Antibody Fv design against UPF0346 protein LBA0976

The target is UPF0346 protein LBA0976 from Lactobacillus acidophilus.

Target sequence: MAYRESFYRYLMTQRDADSSDEVAQFANNAQHDLTFPKQEQDYEELSDYLELNASYLPSMSVFDRAYKMYEEKMMY

Starting Fv, numbered sequentially along each chain: VH: QVQLVESGGGVVRPGRSLRLSCAASGFTISDYRMNWVRQAPGKGLEWVAYISHGLGEIYYRDSVKGRFTISRDDSKNTLYLQMNSLRTEDTAVYYCARQGGRPSPGVKAIKAMAVWGLGTTVTVSS VL: DIVMTQSPLSLSVTPGEPASISCRSSQSVVKNNGYNFLDWYLQKPGHSPQLLIYLASNRASGVPDRFSGSGSGTEYTLKISRVEAEDVGVYYCMQNAKFPYTFGQGTKLEIK

Modelled complex:
């Protein structure tokens, strides 16, 4: 599935230093993750990366919510 | 305790259908990557189908695409494989297998098939 | 598809002696900051497969330390430092880096 932007670029639009929302916190932390696959769009590839590397993410349900938002926003 | 139990195998003629079930206990099936893996008599293991945790993304081996459908019923905690248009080369023991689930991030065993069922036998013959 | 090739396909080992099984992939199975998406499974006679090694080198829970995995890229090895009678069965490598997931042909280990 190909979207017009990567998941990381979408996620960076969700940053909000003042928000307690878990997706905003995910975005805030992910900007400091130097190894994040910033060109990746595939759910399974992103899920594999985050499960192995993203200690800053409290649960994978936060990723699922963010990915659903990305999918809805980026579909043509 | 964690357990997977397959059922629904049998002997059928080519072109017929069977539905395999895999009843899960000790865990919530939608939290885990789930697979069907088969083994023809005297042969090796062959991956058949996958359904992801969470969003339910689905993948098949090419030889079963359009004929087999993997699904799950969260209310019954059960994985299914609907097998249509069966061929003799589909004859095998069918296993369901659980991969890594939805742990806290940073756990390494994410793709390992650590839990397997006992298998159910499908025989497709004239 | 990534083709997984095991060698040898059959192995007869005296108890207490080492054994080594190799697995070669037709493409790299390395991704996500250098993780090797290669597992090893044992299928004992009459049983379902069981996980031995994940991510090329990590022992699954309950697997004795005489089992070890190594390798990277396209070449992987499973070693058993001292084979025991309970180790009899068929060993499979499997890649889960890319769909479709694929297994090696299997290596049958027997006691001599």

All structures and effects on binding described here are computed, not measured.

Step 1 makes the replacement heavy-chain P105A in CDR-H3. The prediction flags a possible affinity loss against the reference, meaning the best design so far, here the starting Fv. The proline rests against target A54, L57 and M60. The alanine variant cannot be placed reliably on the target, so the loss of that nonpolar packing is only a plausible cause. The reference is unchanged.

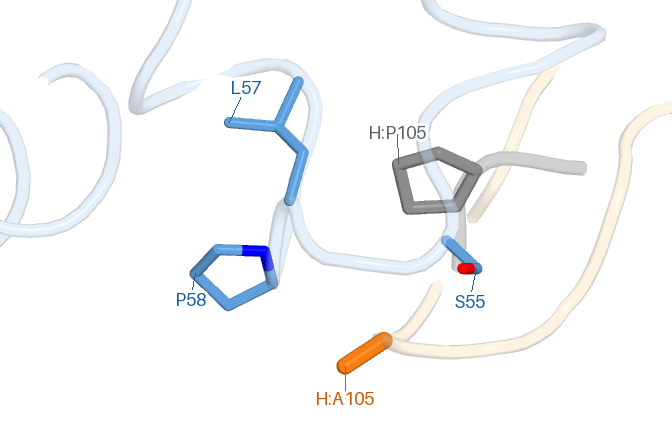
Heavy-chain P105A near target S55, L57 and P58, with the old binder laid onto the new pose, the old side chain in gray, the new one in orange and target residues in blue. Dashes in these pictures mark polar contacts in a single prediction; the text follows the consensus of the predictions, so the two can differ.

Step 2 tries heavy-chain P105D, and as a result predicted affinity holds. The aspartate finds no lasting partner, and the Fv shifts, with heavy-chain S52 moving its hydrogen bond from target E44 to Y43. Since the packing on target A54, L57 and M60 disappears here at no clear cost, its loss alone is unlikely to explain the alanine result. Proline stays.

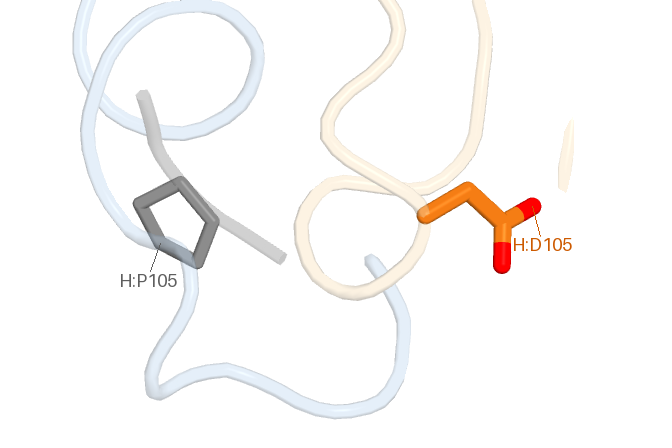
Heavy-chain P105D, with the old binder laid onto the new pose and no target residue near enough to draw.

Under light-chain Y35L, step 3, the interface is expected to become much weaker. This CDR-L1 tyrosine lies against target L52. Leucine could in principle pair with another leucine, but it branches differently and lacks both the ring and the hydroxyl. No dependable binding arrangement emerges for the variant, so there are no new contacts to explain the drop. Tyrosine is retained.

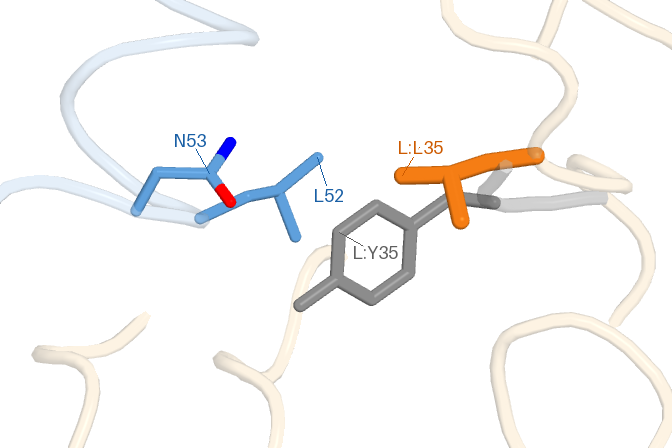
Light-chain Y35L beside target L52 and N53.

Step 4, light-chain N33K in CDR-L1, is flagged as probably neutral for predicted affinity. The asparagine hydrogen-bonds to target T35 and N53 and leans on T35. Lysine gives up target N53 but stays against T35, bonding to both its side chain and its backbone. This looks like an even exchange of polar contacts, and it is not adopted.

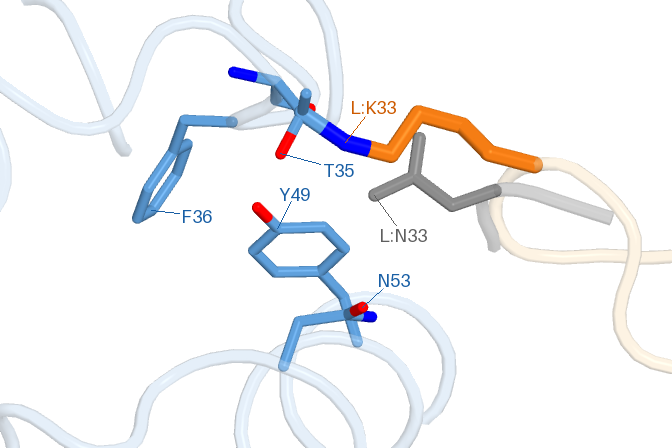
Light-chain N33K with target T35, F36, Y49 and N53.

Step 5 introduces heavy-chain H53R in CDR-H2, and modelled affinity increases as a result. The histidine hydrogen-bonds to target E51. Arginine forms salt bridges with target E51 and D64, hydrogen-bonds to S47 and lies against M60. Its length and broad, positively charged tip probably let it span acidic side chains that the shorter, mostly neutral histidine cannot. Other contacts rearrange too: heavy-chain R33 gains a hydrogen bond to target S47, while heavy-chain R102 lets go of target M60. This variant becomes the reference.

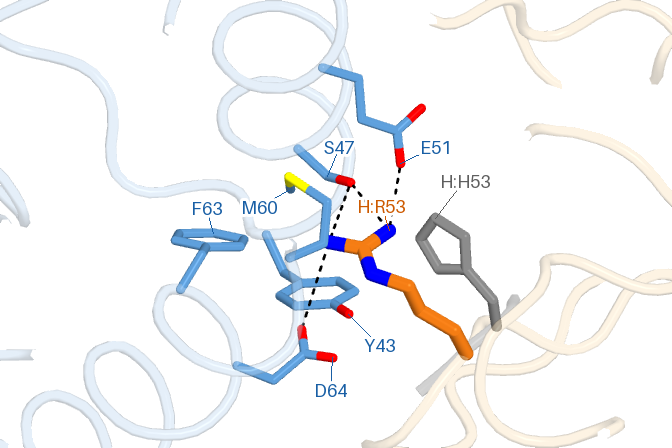
Heavy-chain H53R among target Y43, S47, E51, M60, F63 and D64.

Step 6 applies light-chain N33K to the new reference, and under it the interface is predicted to be neither stronger nor weaker. The asparagine's hydrogen bond to target N53 gives way to lysine packing against target T35. The added charge finds no acidic partner, which may be why it brings no benefit. Asparagine stays.

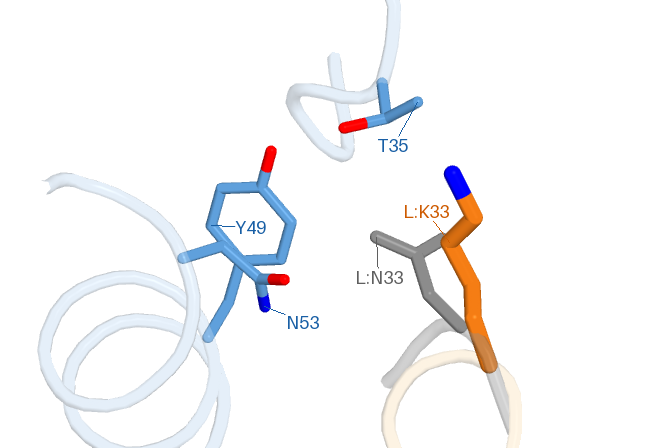
Light-chain N33K near target T35, Y49 and N53.

Step 7 is light-chain F99K in CDR-L3, for which the prediction flags a possible affinity gain. In the reference, the phenylalanine presses against target E44, offering a nonpolar ring to a charged side chain. Lysine makes a salt bridge with that glutamate. Little else changes beyond heavy-chain K108 leaving target L52, so the charge pairing is the likely source of the gain. The replacement is carried forward with heavy-chain H53R.

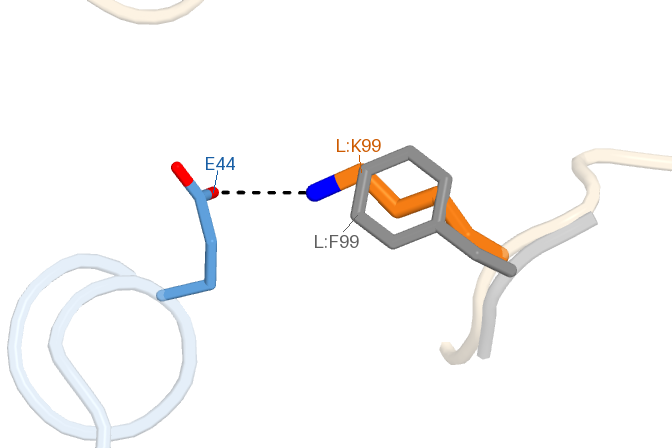
Light-chain F99K facing target E44.

Step 8 returns to light-chain N33K, with the result that computed affinity holds. Lysine keeps the packing on target T35 but loses the hydrogen bonds to T35 and N53. Meanwhile heavy-chain K108 picks up hydrogen bonds to the target backbone at A54, S55 and L57, which may offset the loss. The reference stands.

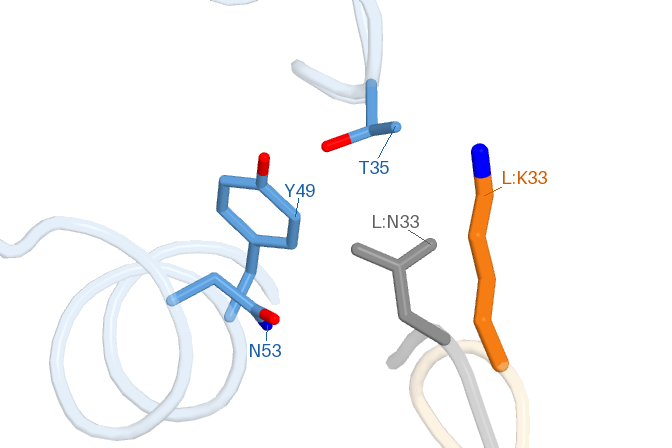
Light-chain N33K alongside target T35, Y49 and N53.

Under heavy-chain E57R in CDR-H2, step 9, the modelled interface becomes stronger. The glutamate rests on target Y43 but holds its negative charge close to target E44 and E71. Arginine preserves the contact with target Y43 and forms a salt bridge with E71. Reversing the charge probably helps both by removing a repulsion and by adding an attraction, though this step cannot separate the two. The replacement joins heavy-chain H53R and light-chain F99K in the reference.

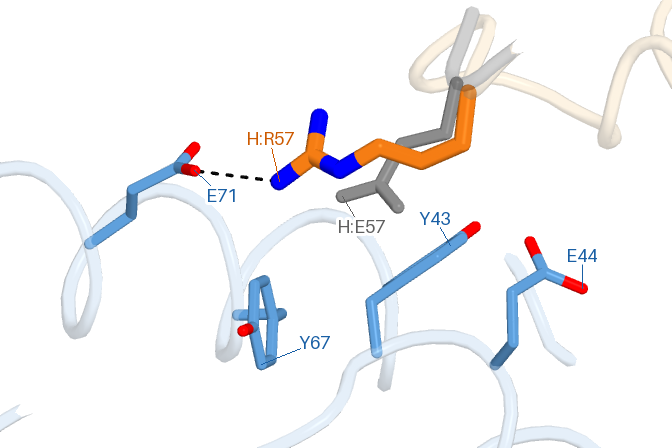
Heavy-chain E57R with target Y43, E44, Y67 and E71.

Step 10, heavy-chain L55F in CDR-H2, is flagged as making little difference to predicted affinity. Leucine sits against target Y43 and Y67, and the larger phenylalanine also reaches target D64 and K68. However, heavy-chain R57 loses its salt bridge to target E71, and heavy-chain Y59 comes away from target E44. The wider contact seems to come at the neighbours' expense, and leucine is kept.

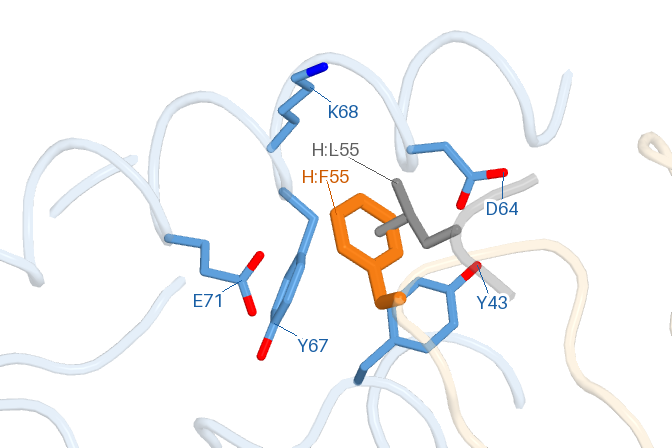
Heavy-chain L55F among target Y43, D64, Y67, K68 and E71.

Step 11 makes heavy-chain A109P in CDR-H3, and expected affinity stays level. Alanine only grazes target E51 and L52, whereas proline settles against L52. Heavy-chain P103 also gains contact with target E51 and M60. The contacts do not explain why this extra packing brings no gain, and the replacement is left out.

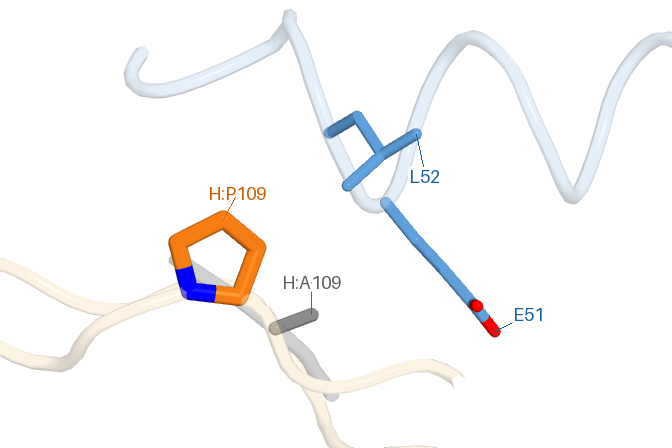
Heavy-chain A109P beside target E51 and L52.

Under heavy-chain R53L, step 12, the interface is predicted to weaken. In the reference, arginine hydrogen-bonds to target Y43 and S47, bridges E51 and D64, and touches M60. Leucine merely brushes target Y43. The salt bridges from heavy-chain R33 to target D48 and from light-chain K99 to target E44 also disappear, although some hydrogen bonds form elsewhere. Together with the histidine comparison, this suggests that the site rewards reach and positive charge. Arginine stays.

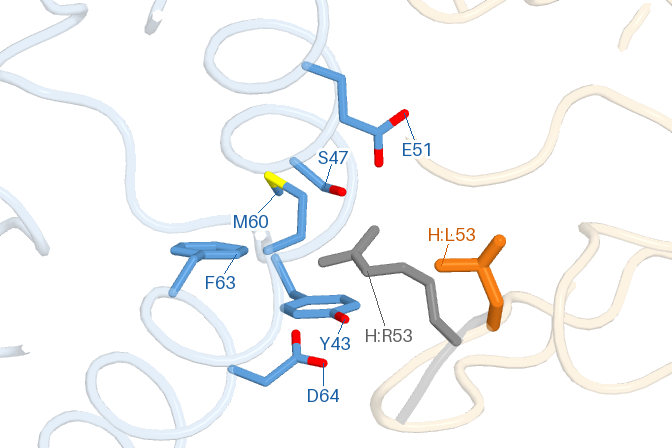
Heavy-chain R53L among target Y43, S47, E51, M60, F63 and D64.

Step 13 is heavy-chain Y50I in CDR-H2, and the prediction flags no clear change in affinity. The tyrosine lies against target E44 and hydrogen-bonds to it, while isoleucine makes no persistent contact. Heavy-chain R33 gains packing on target E44, and heavy-chain R53 loses its links to target S47 and E51. Target E44 has other partners in the Fv, which may make this tyrosine dispensable. The reference is unchanged.

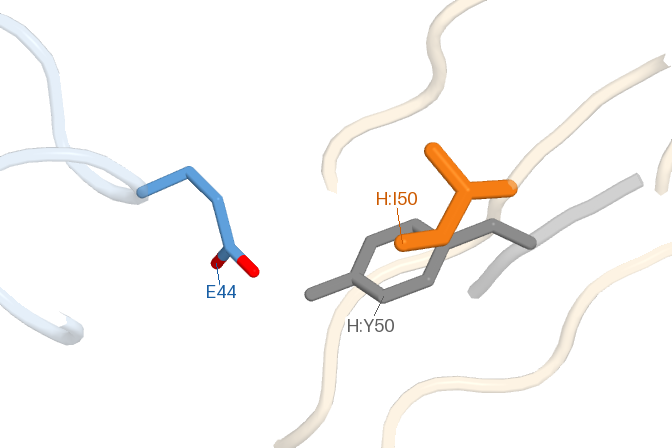
Heavy-chain Y50I next to target E44.

Step 14 tries light-chain Y35N, and the resulting affinity is predicted to hold. Here the tyrosine both rests on target L52 and hydrogen-bonds to its backbone, and asparagine keeps only the packing. An aromatic ring therefore seems unnecessary, despite the large predicted loss with leucine. A polar side chain may suit the position better, but the two replacements are made on different references, so the comparison is uncertain. Tyrosine remains.

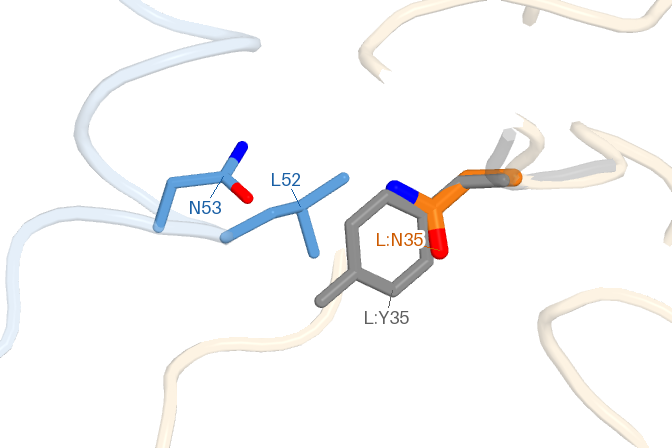
Light-chain Y35N beside target L52 and N53.

Under heavy-chain K111Y in CDR-H3, step 15, the computed interface is about as strong as before. Lysine lies along target D48 and forms a salt bridge with it. Tyrosine keeps the packing and supplies a hydrogen bond instead. A neutral donor may be enough because heavy-chain R33 and light-chain K31 already pair with that aspartate. Lysine is retained.

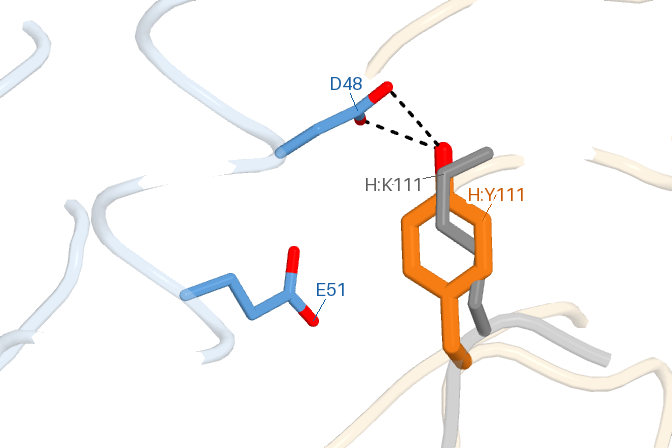
Heavy-chain K111Y with target D48 and E51.

Step 16 puts light-chain N33K on the current reference and is flagged as probably leaving predicted affinity unchanged. Lysine again touches target T35 without the asparagine's hydrogen bonds to T35 and N53. The same outcome on each reference suggests that those bonds add little net strength. The replacement is not taken up.

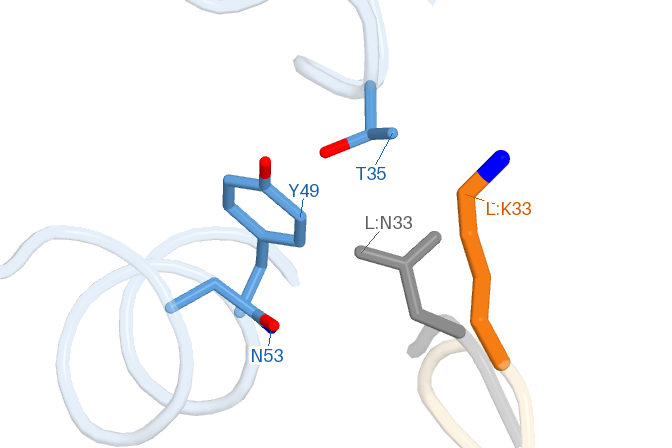
Light-chain N33K with target T35, Y49 and N53.

Step 17 makes heavy-chain Y59K in CDR-H2, and predicted affinity decreases as a result. The tyrosine lies against target E44, but lysine forms no stable contact with that residue or any other on the target. Light-chain N32 also loses its packing on target D48, and light-chain N33 its hydrogen bond to target T35. With heavy-chain R33 and light-chain K99 already paired to target E44, another flexible cation may have little to offer in exchange for the ring. Tyrosine stays.

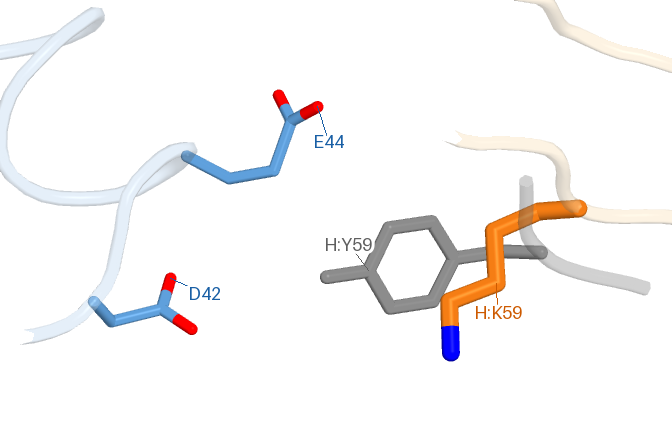
Heavy-chain Y59K near target D42 and E44.

The best design overall carries heavy-chain H53R/E57R and light-chain F99K. It is predicted to bind far better than the starting Fv, with moderate confidence in the modelled interface.

Final Fv: VH: QVQLVESGGGVVRPGRSLRLSCAASGFTISDYRMNWVRQAPGKGLEWVAYISRGLGRIYYRDSVKGRFTISRDDSKNTLYLQMNSLRTEDTAVYYCARQGGRPSPGVKAIKAMAVWGLGTTVTVSS VL: DIVMTQSPLSLSVTPGEPASISCRSSQSVVKNNGYNFLDWYLQKPGHSPQLLIYLASNRASGVPDRFSGSGSGTEYTLKISRVEAEDVGVYYCMQNAKKPYTFGQGTKLEIK

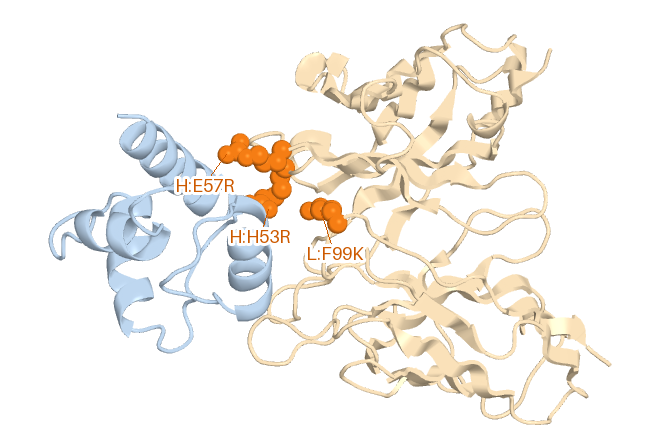
The whole final complex, with the target in pale blue, the Fv in pale orange and the side chains that differ from the start as orange spheres.

Against this acidic, largely helical surface, the predictions favor long, positively charged side chains placed where they reach a particular carboxylate. The clearest cases are arginine at heavy-chain 53, between target E51 and D64, arginine at heavy-chain 57, facing target E71, and lysine at light-chain 99, facing target E44. Heavy-chain R33 and light-chain K31 extend the network across target E44, E45, D48 and E51, though neither is tested by replacement. At heavy-chain 111, either lysine or tyrosine serves target D48.

Around these charges, the predictions favor keeping tyrosine at heavy-chain 59 against target E44, and leucine or phenylalanine at heavy-chain 55 against target Y43 and Y67. Target L52 is covered by light-chain F37 and by tyrosine or asparagine at light-chain 35. Light-chain 33 and heavy-chain 50 and 109 tolerate the replacements tried without improving. The choices to avoid are glutamate at heavy-chain 57, leucine at heavy-chain 53 or light-chain 35, alanine at heavy-chain 105 and lysine at heavy-chain 59. Extra packing alone brings no predicted gain in these steps, and added positive charge helps only where it forms a salt bridge.